Mutations in a minibinder against a Crp/Fnr family regulator

The site on this Crp/Fnr family transcriptional regulator from Vulcanococcus limneticus posed a mixed chemical problem. Its largely helical surface placed phenylalanines and small side chains among several acidic ones, so a binder had to cover nonpolar groups while accommodating the charges beside them. All structures and binding outcomes described here were computed, not measured.

Target sequence, possibly one domain of the protein: MTLDALRTVEAFTDPSCVRELQAGETLFCEGDQGERLYGLLEGAIELRSASSPALERITAGHVFGAAALATGEHRRQVTAVALEPCRLLELGREEFLFALQETPMFALALIAGLEERLEQAKACGS

Starting minibinder, 94 residues: MPKNKRARQSFYRVRYLYLQFPGARAELRRIGERLAADPEPSDDDFQALADLMISPGMNRRAIRRGMREMRAEPRANELMVIALREALESADAR

The starting design laid helix 1 across target residues E10 to P15 and F98 to T103, with a loop around N59 alongside target Q101 and E102. Each mutant was made from, and compared with, the incumbent, the best design so far. Residues belong to the binder unless marked as the target's.

(1) Q9E, in helix 1, left predicted binding essentially unchanged. Glutamine and glutamate both rested against target F98. Their shapes are nearly identical, which suggests that this contact depended little on the terminal group. The starting design remained the incumbent.

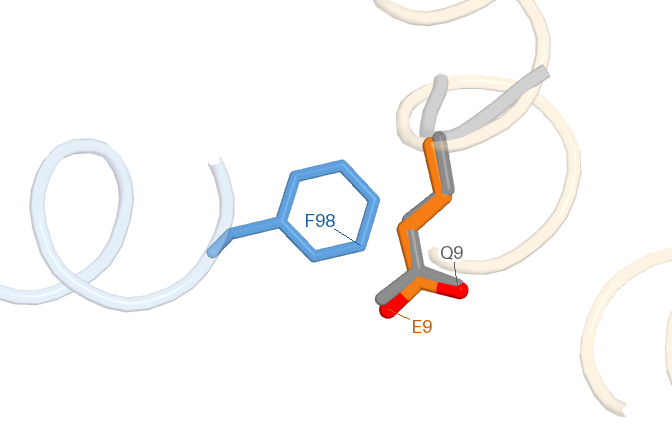
Q9E beside target F98, with the old side chain in gray, the new one in orange and target residues in blue. Only one of the repeated predictions is pictured each time, with dashes for its possible hydrogen bonds; only those that persist from model to model count as bonds in the text.

(2) N59R, in the loop before helix 4, was strongly disfavored by the calculation. N59 had lain against target E102, hydrogen-bonded to the backbone of target Q101 and formed a backbone-to-backbone bond with target E102. The mutant could not be placed reliably on the target. Arginine might seem suited to a neighboring glutamate, but it probably could not reproduce the close fit of the short amide.

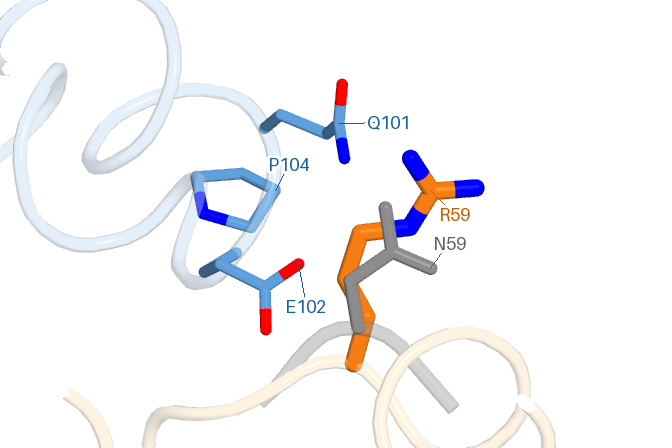
N59R with target Q101, E102 and P104.

(3) R13I and R15K in helix 1, with I63L in helix 4, were predicted to diminish binding sharply. R13 had contacted target F98 and formed a salt bridge with target E102. R15 had paired with target E10, hydrogen-bonded to its backbone and rested on target A11 and P15, whereas I63 only grazed target E102. No dependable complex emerged. Isoleucine cannot form a salt bridge and lysine offers fewer hydrogen-bonding directions than arginine, but the individual costs were not separated.

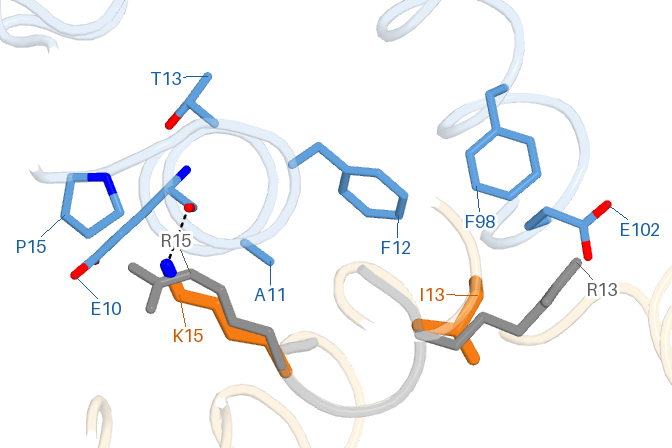
R15K and R13I with target residues including E10, A11, P15, F98 and E102.

(4) With Y12L and L19R in helix 1 and R75G in a loop, the modelled interaction became much weaker. Y12 had spanned target F12, T13, E95 and F98, L19 had covered target E10 and A11, and R75 had no persistent contact. The mutant's position on the target was uncertain. Losing the broad ring or putting a charge on a nonpolar contact could each have contributed.

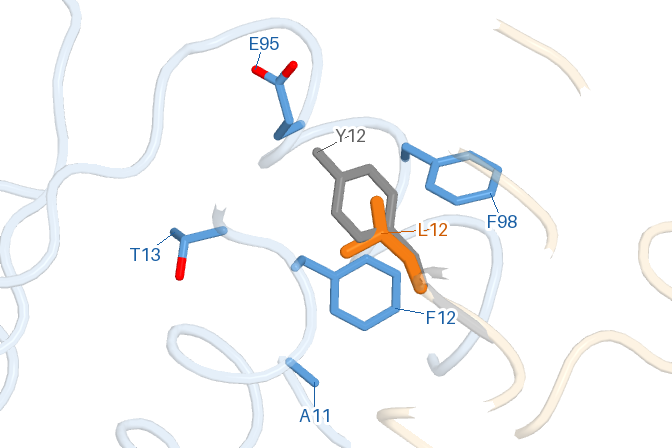
Y12L, laid onto the earlier design's pose, with target A11, F12, T13, E95 and F98.

(5) S90M, in helix 5, was computed to be unfavorable. Serine and methionine both touched target P15, so the longer, more hydrophobic side chain found no additional partner. The contacts did not otherwise explain the decline.

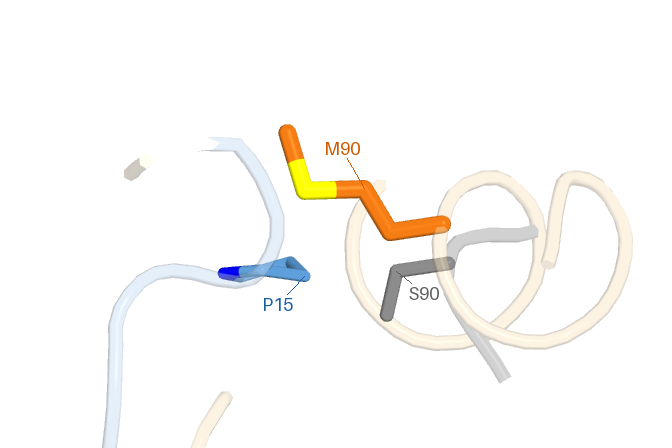
S90M beside target P15.

(6) Q20L, in helix 1, was predicted to boost binding. Glutamine had only brushed target R7, whereas leucine settled against it, plausibly because an arginine's hydrocarbon stem offers a nonpolar surface. Elsewhere, R15 gained a hydrogen bond to the backbone of target A11 and M58 met target E102, while the G57 backbone lost its bond to target T103. This mutant became the incumbent, and L20 was carried forward.

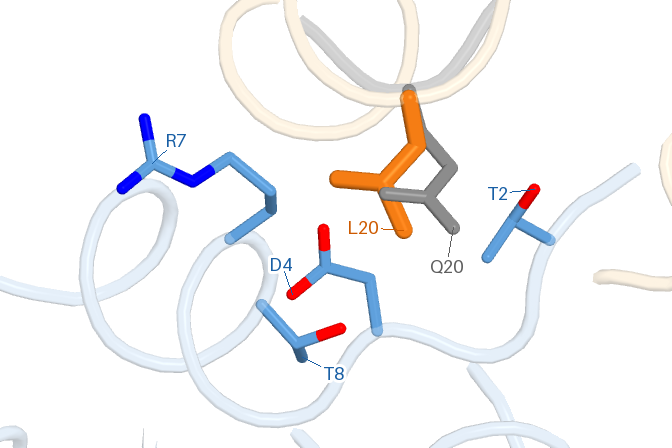
Q20L with target T2, D4, R7 and T8.

(7) The predicted effect of I63H, in helix 4, was strongly negative. Isoleucine had made only marginal contact with target E102, yet the mutant had no reliable binding arrangement. So small a contact did not explain the loss. Isoleucine may instead have supported the binder's own structure near the N59 loop.

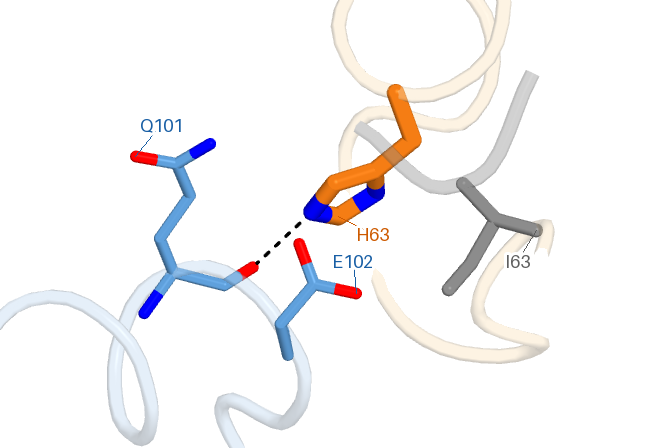
I63H near target Q101 and E102.

(8) Y12W, in helix 1, was computed to be highly unfavorable. Tryptophan kept the tyrosine's contacts with target F12, E95 and F98 but not with target T13. Y16 also lost a hydrogen bond to target T103 and M58 left target E102, although N59 gained contact with target P104. The larger ring appeared to shift the neighboring interface, suggesting that aromatic character alone was insufficient here.

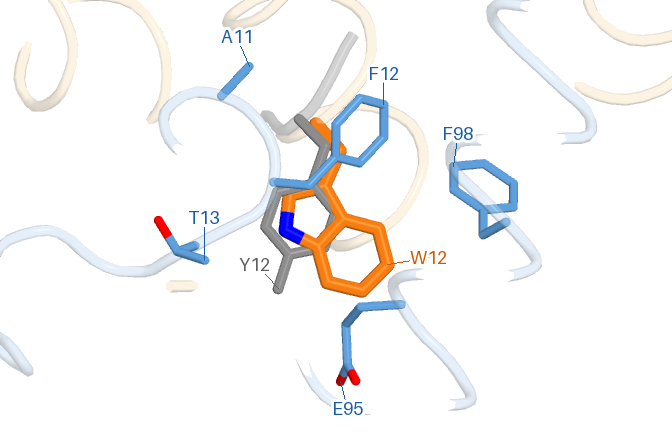
Y12W with target A11, F12, T13, E95 and F98.

(9) M1Q at the N terminus, with Y12E and Y16R in helix 1, made the modelled interaction far weaker. M1 had touched target D14. Both tyrosines had rested on target F12, with Y16 also covering target T8 and A11 and hydrogen-bonding to target T103. The calculation found no trustworthy placement. Replacing two central rings with charged groups was the likely cause, although no mutation was isolated.

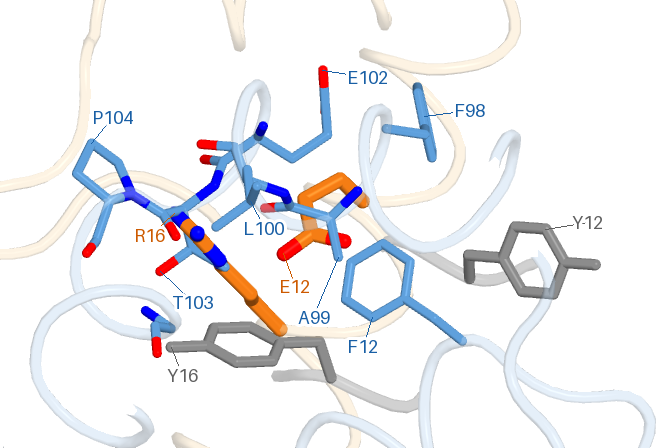
Y12E and Y16R, laid onto the earlier design's pose, with target residues including F12, F98, E102 and T103.

(10) The calculation strongly disfavored Y16F in helix 1 combined with N59V in the loop and A62M in helix 4. Phenylalanine lacked the hydroxyl available to Y16 for bonding to target T103, and valine lacked the amide of N59 beside target Q101. Methionine added bulk where A62 had lightly touched target Q101 and E102. The resulting complex was too uncertain to interpret, and any of these changes could have been responsible.

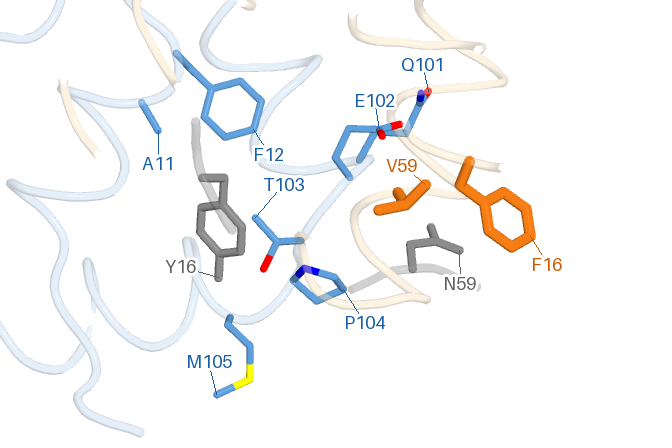
Y16F and N59V, laid onto the earlier design's pose, with target residues including A11, F12, Q101, E102 and T103.

(11) L19F, in helix 1, was predicted to diminish binding greatly. Leucine had fitted against target E10 and A11, but the mutant had no well-defined position on the target. Since both side chains are hydrophobic, shape was the more likely problem, with a rigid ring fitting poorly where a branched chain had sat.

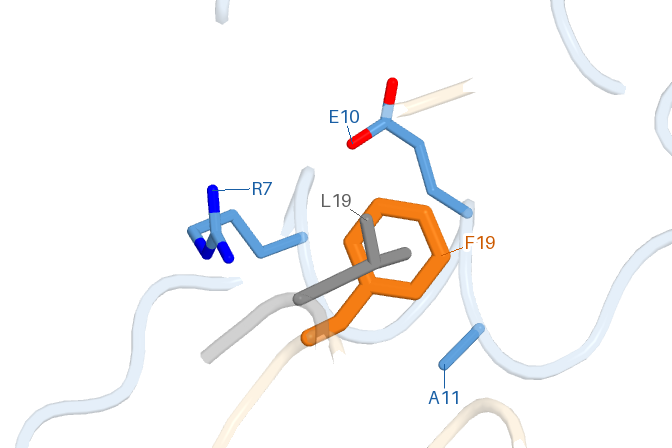
L19F with target R7, E10 and A11.

(12) For Q9W, in helix 1, the predicted effect was negative. Tryptophan retained the contact with target F98 and reached target E94, and K5 gained a salt bridge with that glutamate. M58, however, lost contact with target E102. The added contacts brought no net benefit, perhaps because the bulky ring disturbed the fit elsewhere.

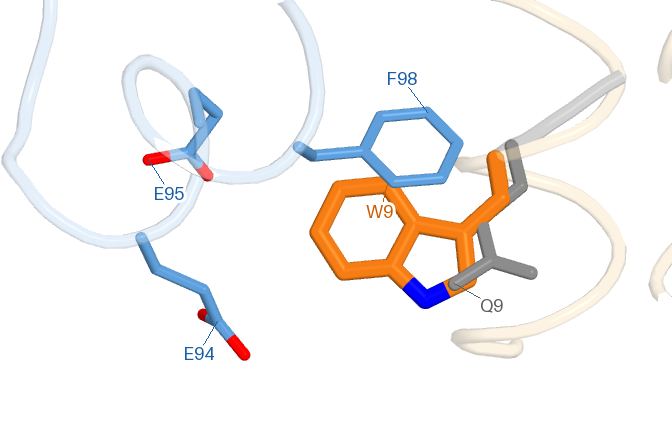
Q9W with target E94, E95 and F98.

(13) Q9R, at the same position, weakened the modelled interaction. Arginine still lay on target F98 but formed no salt bridge with the nearby glutamates, and R15 lost its hydrogen bond to the backbone of target A11. Together with Q9E and Q9W, this suggested that position 9 tolerated a glutamine-sized side chain better than a larger one.

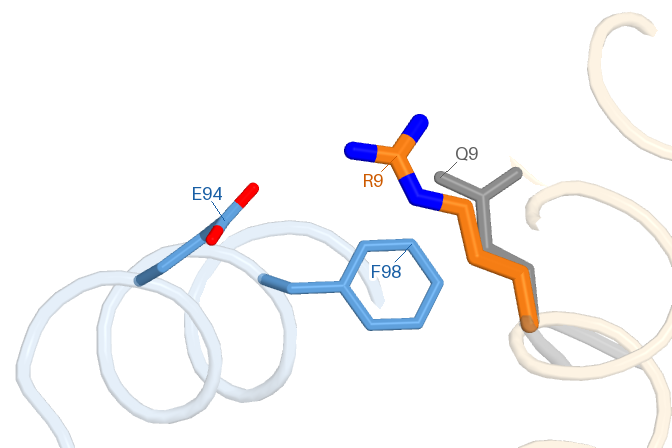
Q9R with target E94 and F98.

(14) Y16K, in helix 1, was heavily disfavored by the calculation. Lysine kept contact with target F12 and formed a salt bridge and a hydrogen bond with target E102, the latter to its backbone, but gave up target T8, A11 and T103. N59 lost its contacts with target Q101 and E102. Further gains, between K5 and target E94 and between R13 and target F98, apparently could not offset the loss of the ring's packing and the loop's hydrogen bonds.

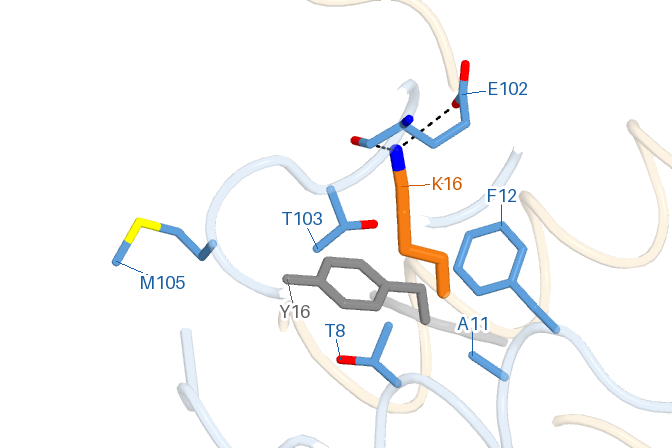
Y16K with target T8, A11, F12, E102, T103 and M105.

(15) G32Y in helix 2, with the loop mutations S42A and R75N, was computed to be favorable. None of these positions made lasting contact with the target, before or after. Elsewhere, Y16 gained target M105 and A62 settled against target E102, which M58 left. The benefit was presumably indirect, perhaps through the binder's fold, since replacing glycine often stabilizes a helix. No single mutation could be credited, and all three were carried forward in the new incumbent.

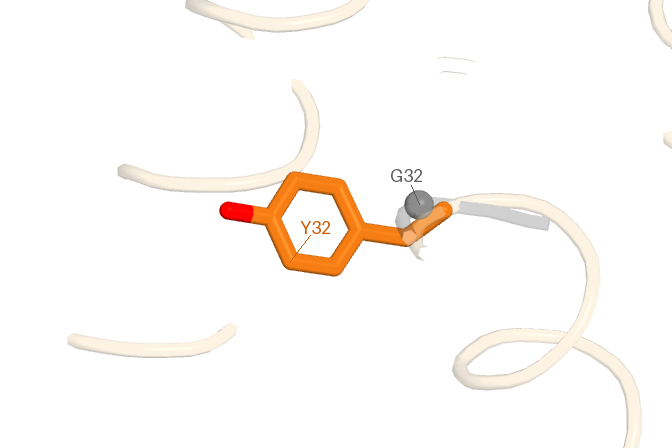
G32Y, with no target residue close enough to be drawn.

(16) L19Y in helix 1, I63R in helix 4 and R94H at the C terminus had a large negative predicted effect. Tyrosine kept the leucine's contacts with target E10 and A11, R63 gained a salt bridge with target E102, and R13 packed against that glutamate. Histidine removed a like charge near target R7 but forfeited the salt bridge with target E10. Y16 also lost target M105, and A62 lost target E102. The decline was consistent with L19F and I63H, though it could not be assigned to one mutation.

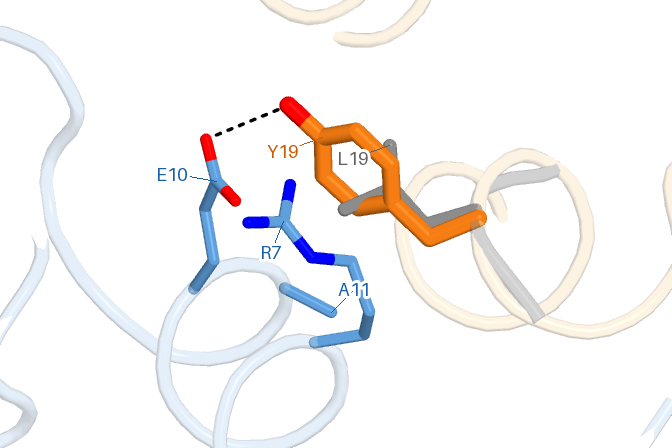
L19Y with target R7, E10 and A11.

(17) Y12E in helix 1, with the loop mutations P56G and N59Q, was predicted to reduce binding severely. No credible complex was obtained. Glutamate replaced the ring that had covered target F12 and F98, putting a negative charge near target E95. Glutamine lengthened the amide beside target Q101, and glycine probably loosened the loop where P56 had grazed target M105. Their separate effects remained unknown.

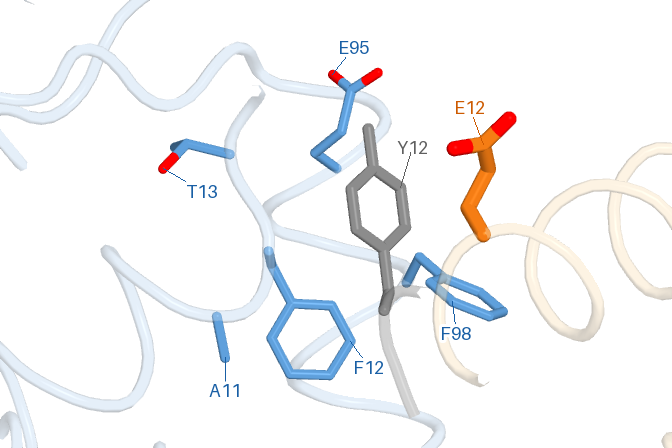
Y12E, laid onto the earlier design's pose, with target A11, F12, T13, E95 and F98.

(18) Y16V, in helix 1, left the modelled interaction much weaker. Valine still touched target A11, F12 and T103, but lost target T8 and M105 and could not hydrogen-bond through its side chain. Y12 lost target T13 and A62 lost target E102, while M58 and N59 gained target T103 and P104, respectively. A small hydrophobic group apparently could not replace the tyrosine's reach and hydroxyl.

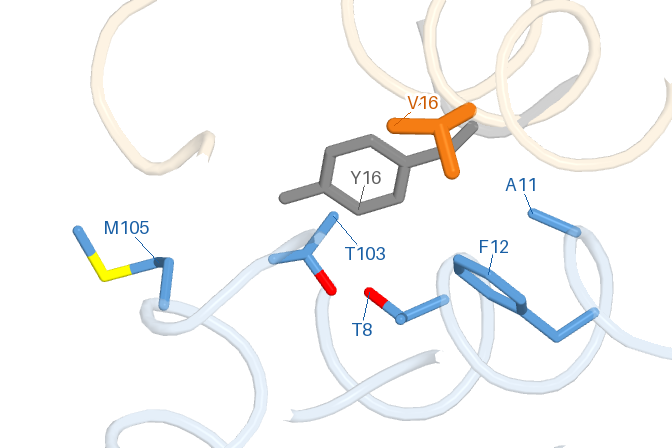
Y16V with target T8, A11, F12, T103 and M105.

The best design was mutant 15, carrying Q20L, G32Y, S42A and R75N. Its predicted binding was far better than that of the starting design, and its interface was modelled with confidence.

Final sequence: MPKNKRARQSFYRVRYLYLLFPGARAELRRIYERLAADPEPADDDFQALADLMISPGMNRRAIRRGMREMRAEPNANELMVIALREALESADAR

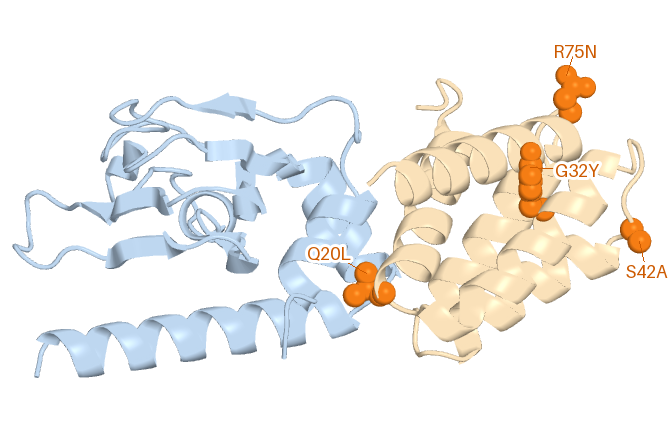
The final complex, with the target in pale blue, the binder in pale orange and side chains that differ from the start as orange spheres.

The predictions favored an interface centered on two tyrosines: Y12 across target F12, T13, E95 and F98, and Y16 across target T8, A11, F12, T103 and M105, with a hydrogen bond to target T103. Leucine suited position 19, over target E10 and A11, and position 20, which met target D4 and R7 in the final model. The short amide of N59 suited the backbone around target Q101 and E102. R13 and R94 paired with target E102 and E10, and R15 bonded to the backbone of target E10 and A11, although these arginines were changed only in combinations.

The calculations also favored retaining I63 despite its slight contact, and adopting Y32, A42 and N75 as a set. They argued against extra bulk at positions 9, 12, 19, 59 and 90, against a small or charged residue at position 16, and against trading the existing close fit for new salt bridges to this acidic surface.